Side-chain requirements for a nanobody against a bacterial universal stress protein

A phenylalanine on a β-strand marks the site on this bacterial universal stress protein, with a largely nonpolar helical surface to one side and a helix rich in charged residues to the other.

Target sequence: MSFQRILIAVDDDPIAAHAADVGIGLARSLQAQVALVHSIDPSPIFTPESGVEATELALRAAQEGARLMADFRAKLPAESHVLQFIPQGAPGDEIVRAAKEWEADLIVVGSHGRRGLTRTLVGSVAEAVMRKSPCPILVVRAKE

Starting nanobody sequence: EVQLVESGGGLVQAGGSLRLSCVASGIILDFLVLAWYRQPPGNERDWVATIFLDATKYADSVKGRFTVSRDNAKNTLYLQMNSLEPEDTATYYCWDLLNDIWGQGTLVTVSS

Modelled complex:
């Protein structure tokens, strides 16, 4: 019996949203524990010379990430054990780190990120996770 | 399987200091948005401070007296409380905002 601890990468782009829906559907079918992960890009947040306080940017990013993850959490039963992680760093690295620390046995990611489809077979985040993942990975392609 | 456990509360005289701890198990603090709340006797829980990564924000009533910090190696969140006043008397809770998990609280009593 595999895939009892499924880590699902979430973001607000359509491919990531579809990947999360697929991962949630799988988790429901397997009655698996779920962790949702949304990585915060540190670059825009830690640019104090832009005239915006780093503290307010960081807290706003956390609120937006929490709202995003709550939308996906709501698709799972209220009684389900679902965790939500919002690490800061490069998304591929942070997804792998969350999988290691939480002991995920499956990672679900979208094939591409916010930039949509590119000429590559997989985007940079999915590629990084494929290279470094401590466990099997499900890469979900765009829905037509 | 995720738990937050507060400790460090007690009786202290006005003007004194106290350091509260919140130890997490089953989850890495670095992944979370964490807050301190307090509940004065017979009242609702009031926000005290929030920490996300290195960003901190404080309620006006504690700003300059209280400091939030964390030690990721110990998976522990701290609240350093200085210049305590009787109005600071409350049960103090740490809260994982993302997962809506509360500790059981630790009582702080500030005597005049």
């Amino acid at each position: 019996m595999s895939f009892q601890r499924i880590l699902i990468a979430v973001d607000d782009d359509p491919i990531a949203a579809h990947a999360a829906d697929v991962g949630i559907g799988l988790a429901r079918s397997l009655q698996a524990q779920v962790a949702l992960v949304h990585s915060i890009d540190p670059s825009p947040i830690f640019t104090p010379e832009s005239g915006v306080e780093a503290t307010e940017l960081a807290l706003r990013a956390a609120q937006e990430g929490a709202r995003l993850m709550a939308d996906f959490r709501a698709k799972l039963p209220a009684e389900s054990h679902v965790l939500q992680f919002i690490p800061q760093g490069a998304p591929g690295d942070e997804i792998v780190r969350a999988a290691k620390e939480w002991e995920a046995d499956l990672i679900v990611v979208g094939s591409h990120g916010r930039r949509g489809l590119t000429r590559t077979l997989v985007g940079s985040v999915a590629e990084a996770v494929m290279r470094k993942s401590p466990c099997p990975i499900l890469v979900v392609r765009a829905k037509e | 399987e995720v738990q937050l456990v507060e400790s460090g509360g007690g009786l202290v005289q006005a003007g004194g200091s106290l350091r509260l701890s919140c130890v997490a198990s089953g989850i890495i603090l670095d992944f979370l948005v964490l807050a301190w709340y307090r509940q004065p006797p017979g009242n609702e829980r009031d926000w005290v401070a929030t920490i996300f990564l290195d960003a901190t924000k404080y309620a006006d009533s504690v700003k300059g007296r209280f400091t939030v910090s964390r030690d990721n190696a110990k998976n522990t969140l701290y609240l350093q409380m200085n210049s305590l006043e009787p109005e600071d008397t409350a049960t103090y809770y740490c809260w994982d905002l993302l997962n809506d998990i509360w500790g059981q609280g630790t009582l702080v009593t500030v005597s005049s």

All structures and binding effects described here, however plausible, are computed rather than measured. Numbering is sequential along each chain, not by an antibody scheme.

In the starting model, the binder's Phe31 (CDR1) lies against that phenylalanine, target Phe85, and hydrogen-bonds backbone to backbone with target Ile86. CDR2 covers the surface around target Ala58 and Ala62, while Leu98 and Asn99 of CDR3 hydrogen-bond with target Gln84. Each variant is compared with the working design, the best so far.

1. In this binder, p.Phe52Tyr is predicted to boost binding greatly. The CDR2 ring keeps its contacts with target Ile40, Ala58, Ala62 and Ile86, and gains a hydrogen bond to the Ile86 backbone. The added hydroxyl probably satisfies a polar group beside a nonpolar patch without sacrificing packing. This variant becomes the working design.

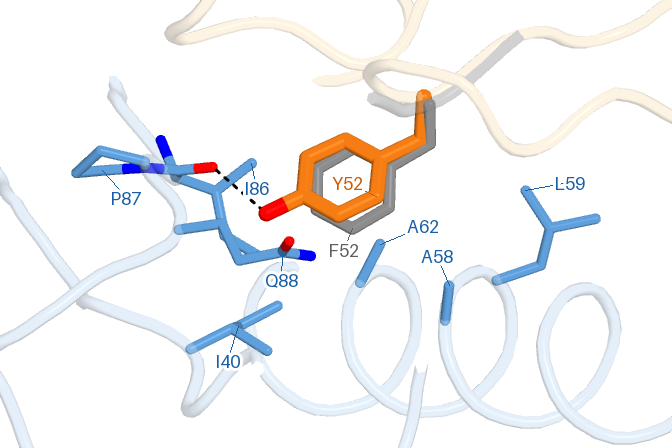
Close-up of p.Phe52Tyr near target Ile40, Ala58, Ala62 and Ile86, with the old side chain gray, the new one orange and target residues blue. Here and below, any dashes link polar atoms that lie close in one sampled model; some don't hold up in repeat predictions, and the text doesn't count them.

2. With p.Ile28Pro + p.Leu97Glu, the predicted interaction is favoured. Pro28 in CDR1 touches target Glu101, as isoleucine does, and the binder's position 97 in CDR3 has no stable target contact before or after. Proline may stiffen the loop, but the contacts do not explain the gain. Both substitutions are carried forward.

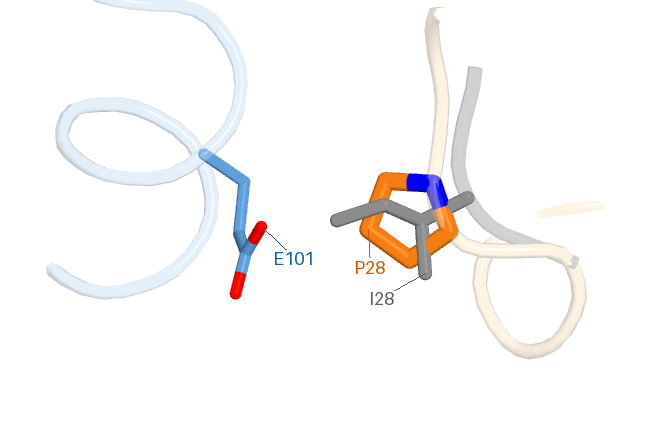
Position 28 in p.Ile28Pro, beside target Glu101.

3. The modelled effect of p.Asp30Arg leaves binding comparable to the working design. This CDR1 residue trades its salt bridge with target Arg97 for one with Glu101 and lies against both, while the binder's Pro28 gains contact with target Phe85 and Trp102. Repulsion from Arg97 may cancel these gains. Asp30 stays.

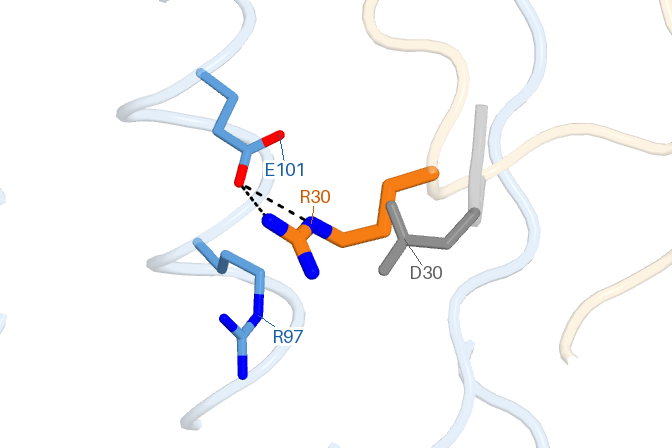
The p.Asp30Arg substitution with target Arg97 and Glu101.

4. For p.Lys57Trp, predicted affinity goes down. The indole in CDR2 keeps lysine's contact with target Leu59 and also reaches Thr55, but the binder's Ala55 loses touch with Leu59. A rigid ring may disturb its neighbour where a flexible, charged chain fits. Lys57 is retained.

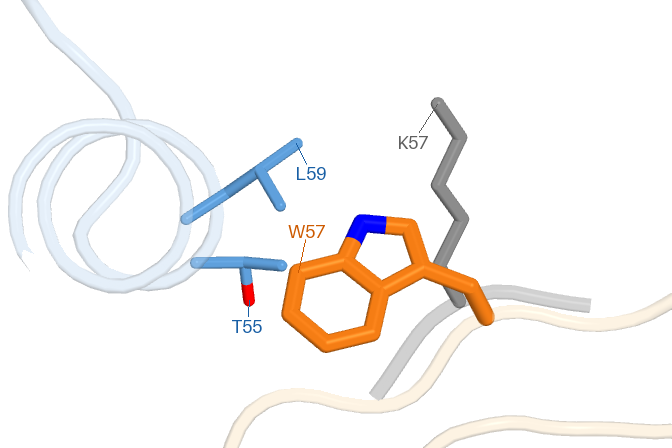
View of p.Lys57Trp with target Thr55 and Leu59.

5. The p.Ile27Phe + p.Ala55Trp variant is expected to bind much more loosely. In CDR1, Phe27 extends beyond target Phe85 to Ala98, Glu101 and Trp102. In CDR2, Trp55 keeps alanine's contact with target Thr55 but loses Leu59. Either ring could be too bulky, and neither is carried forward.

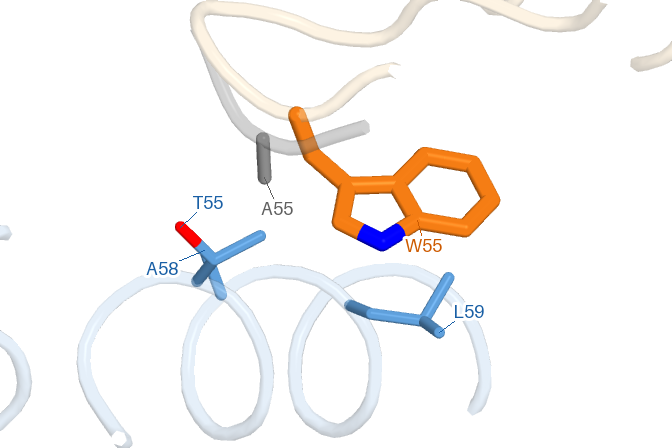
The p.Ala55Trp substitution beside target Thr55, Ala58 and Leu59.

6. Calculations indicate that p.Phe31Leu + p.Tyr52Leu + p.Leu98Met strongly disfavours complex formation. Leu31 no longer reaches target Glu101, and Leu52 touches only Ala62, without the hydrogen bond to Ile86. Met98 reproduces leucine's contacts with target Ala66, Met69, Gln84 and Ile86. Position 52 loses most and is a plausible cause, though it is not isolated. The working design stands.

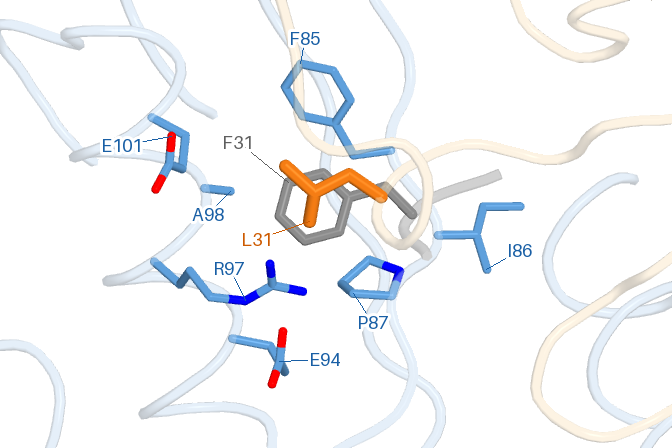
Position 31 in p.Phe31Leu, with target Phe85, Pro87, Arg97, Ala98 and Glu101.

7. In this binder, p.Phe31Ile is predicted to reduce binding sharply. Isoleucine preserves the backbone hydrogen bond and the contacts with target Phe85 and Pro87, but not those with Arg97, Ala98 and Glu101. Its β-branched shape may suit this gap between strand and helix poorly, whereas a flat ring spans it. Phe31 stays.

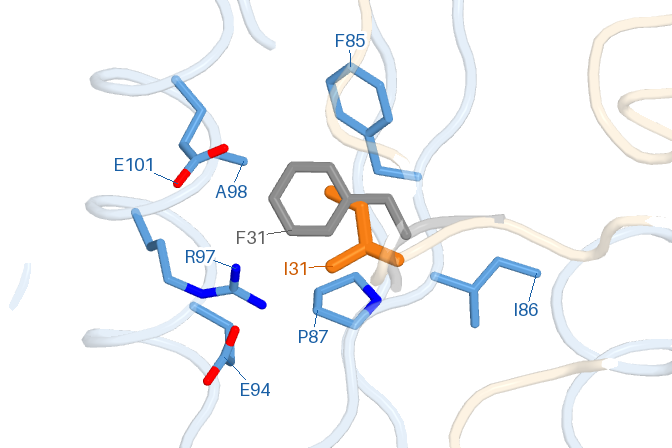
The p.Phe31Ile substitution among target Phe85, Pro87, Arg97, Ala98 and Glu101.

8. Under p.Asp30Glu + p.Phe31Leu + p.Tyr52Arg, the computed interaction is heavily disfavoured. The model finds no reliable placement for the binder, so the new contacts are unknown. Putting arginine on the nonpolar patch around target Ile40 and Ala62 could be costly, but this is conjecture. The variant is discarded.

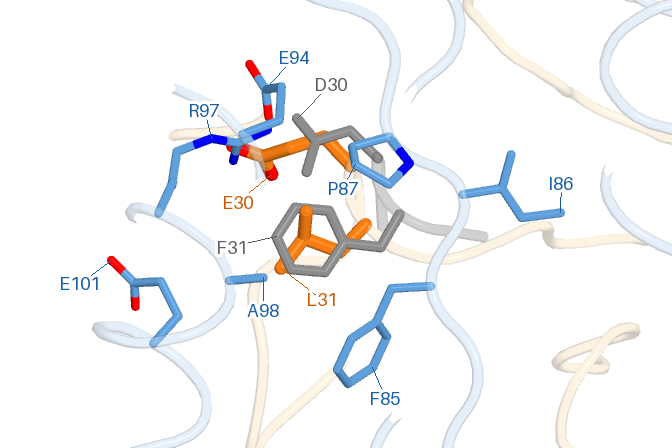
Close-up of p.Phe31Leu and p.Asp30Glu with target Phe85, Glu94, Arg97 and Glu101.

9. With p.Leu32Met, predicted target engagement is about the same. The CDR1 leucine only grazes target Gln84, and methionine makes no lasting contact, so this side chain seems to contribute little directly. Leu32 is kept.

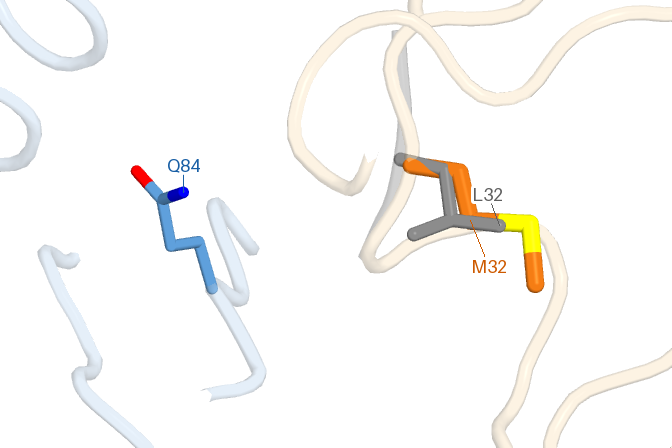
Position 32 in p.Leu32Met, with target Gln84.

10. For p.Phe31Gln + p.Tyr52Leu + p.Leu53Gln, modelled affinity falls steeply. Gln31 keeps most of the ring's contacts and hydrogen-bonds to target Glu101, while Gln53 in CDR2 still touches target Gln88. Leu52 merely brushes the patch that tyrosine covers and loses its hydrogen bond. The binder's Asp30 also approaches the like-charged Glu101. A new polar bond apparently cannot offset these changes, and the variant is dropped.

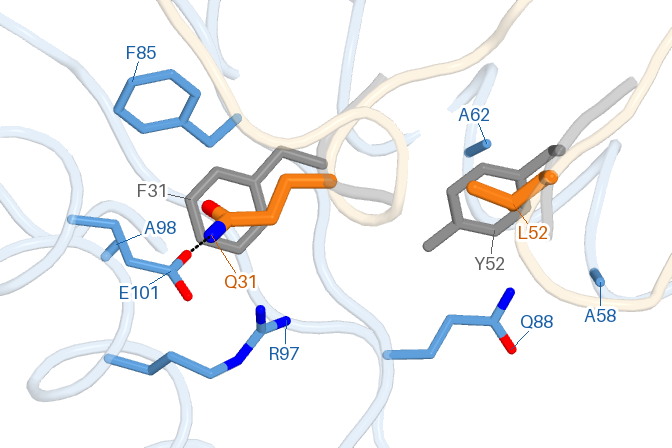
The p.Phe31Gln and p.Tyr52Leu substitutions with target Ala58, Ala62, Phe85 and Glu101.

11. The p.Tyr52Trp + p.Leu53Met + p.Leu98Arg variant is predicted to bind far more weakly. Trp52 covers the same patch as tyrosine without the hydrogen bond to target Ile86, and Met53 keeps the Gln88 contact. Arg98 retains its backbone bond to target Gln84 but loses packing against Met69 and Gln84. The missing hydroxyl and a charge on a nonpolar surface may both contribute. Nothing is adopted.

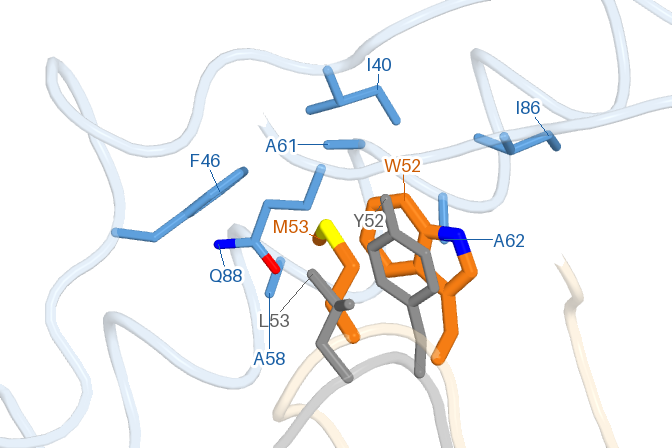
View of p.Tyr52Trp and p.Leu53Met with target Ile40, Ala62, Ile86 and Gln88.

12. Calculations indicate that p.Asp30Arg + p.Val33Ile + p.Leu53Tyr favours complex formation. Arg30 again pairs with target Glu101, and the binder's Pro28 again reaches Phe85 and Trp102. In CDR1, Ile33 rests against target Ala62 and Gln63, where valine only skims Ala62 and Ile86. Tyr53 adds contact with target Pro87 and a hydrogen bond to the Gln88 backbone. Since Arg30 alone is neutral, the gain probably involves Ile33, Tyr53 or both. This variant becomes the working design.

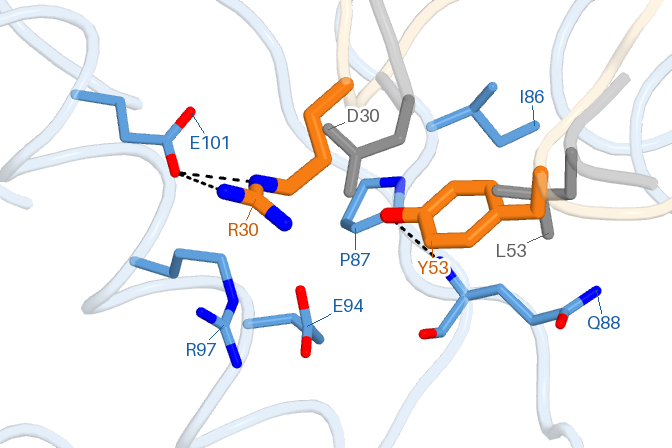
Close-up of p.Asp30Arg and p.Leu53Tyr with target Pro87, Gln88, Arg97 and Glu101.

13. In this binder, p.Tyr52Gln + p.Ala55Val is expected to reduce binding. Gln52 gives up target Ala62, Ile86 and Gln88 and touches only Leu59, while Val55 keeps alanine's contacts. The binder's Tyr53 moves its hydrogen bond from the Gln88 backbone to that of Ile86, and Ile33 loses Ala62. Removing the ring at 52 likely unsettles its neighbours. The working design is unchanged.

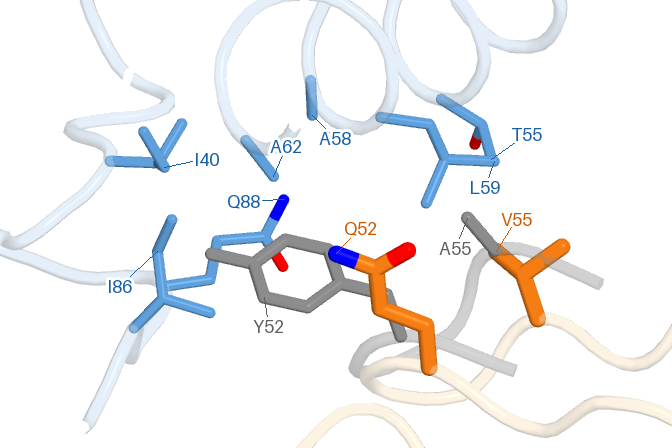
The p.Tyr52Gln and p.Ala55Val substitutions with target Thr55, Leu59, Ala62 and Ile86.

14. Under p.Arg30Lys, the predicted interaction is essentially unaffected. Lysine preserves the salt bridge to target Glu101 and remains close to Arg97. Arginine's packing against both is lost, as is the contact between the binder's Pro28 and target Trp102, suggesting that these add little. Arg30 stays.

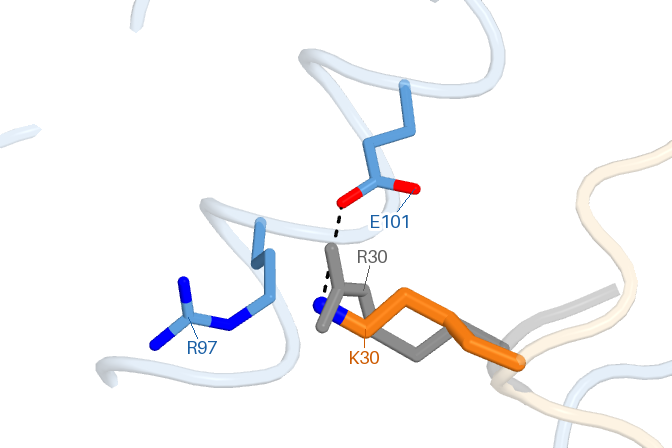
Position 30 in p.Arg30Lys, with target Arg97 and Glu101.

15. The computed effect of p.Pro28Ile + p.Phe31Leu is about neutral. Ile28 matches proline's contacts. Leu31 keeps target Phe85, Pro87 and the backbone bond but loses Arg97, Ala98 and Glu101. The binder's Arg30 loses packing against Glu101 and gains a salt bridge with target Glu94, while its Leu32 and Thr50 reach target Phe85 and Leu59, respectively. These gains may compensate, or leucine may fit better than isoleucine, which loses the same contacts in variant 7. Neither substitution is kept.

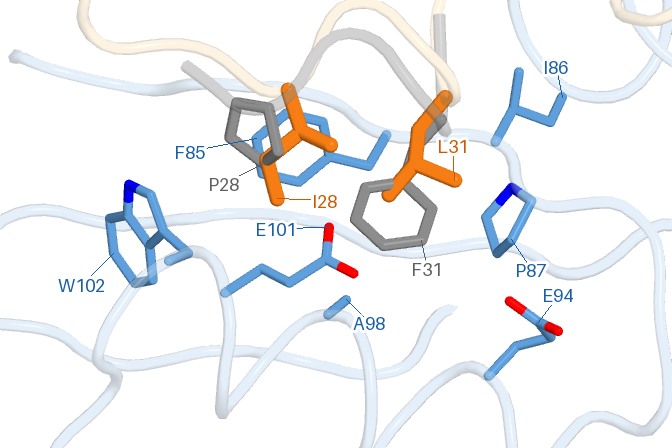
View of p.Phe31Leu and p.Pro28Ile with target Phe85, Pro87, Glu101 and Trp102.

The best design is variant 12, carrying p.Ile28Pro + p.Asp30Arg + p.Val33Ile + p.Phe52Tyr + p.Leu53Tyr + p.Leu97Glu. It is predicted to bind far better than the starting nanobody, with a confidently modelled interface.

Final sequence: EVQLVESGGGLVQAGGSLRLSCVASGIPLRFLILAWYRQPPGNERDWVATIYYDATKYADSVKGRFTVSRDNAKNTLYLQMNSLEPEDTATYYCWDELNDIWGQGTLVTVSS

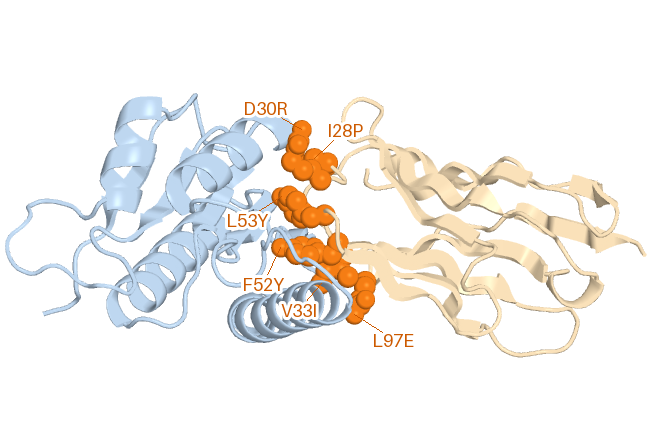
The final complex, with the target pale blue, the binder pale orange and side chains that differ from the start as orange spheres.

The predictions favour a binder that hydrogen-bonds to the target backbone from Gln84 to Gln88 and covers the nonpolar surface on either side. The clearest preference is tyrosine at binder position 52, offering both a ring and a hydroxyl near target Ala62 and Ile86. Phenylalanine suits position 31, between target Phe85 and Ala98, though leucine is tolerated in one context. Leu98 and Asn99 hold the Gln84 end throughout the accepted designs. Ile33 and Tyr53 are favoured, with the evidence coming only from a combined variant. Position 30 accepts either charge, pairing with target Arg97 or Glu101.

The predictions argue against isoleucine at binder position 31, tryptophan at 57 and replacing Tyr52. Less certainly, because other substitutions accompany them, they disfavour large rings at 27 and 55 and arginine at 98.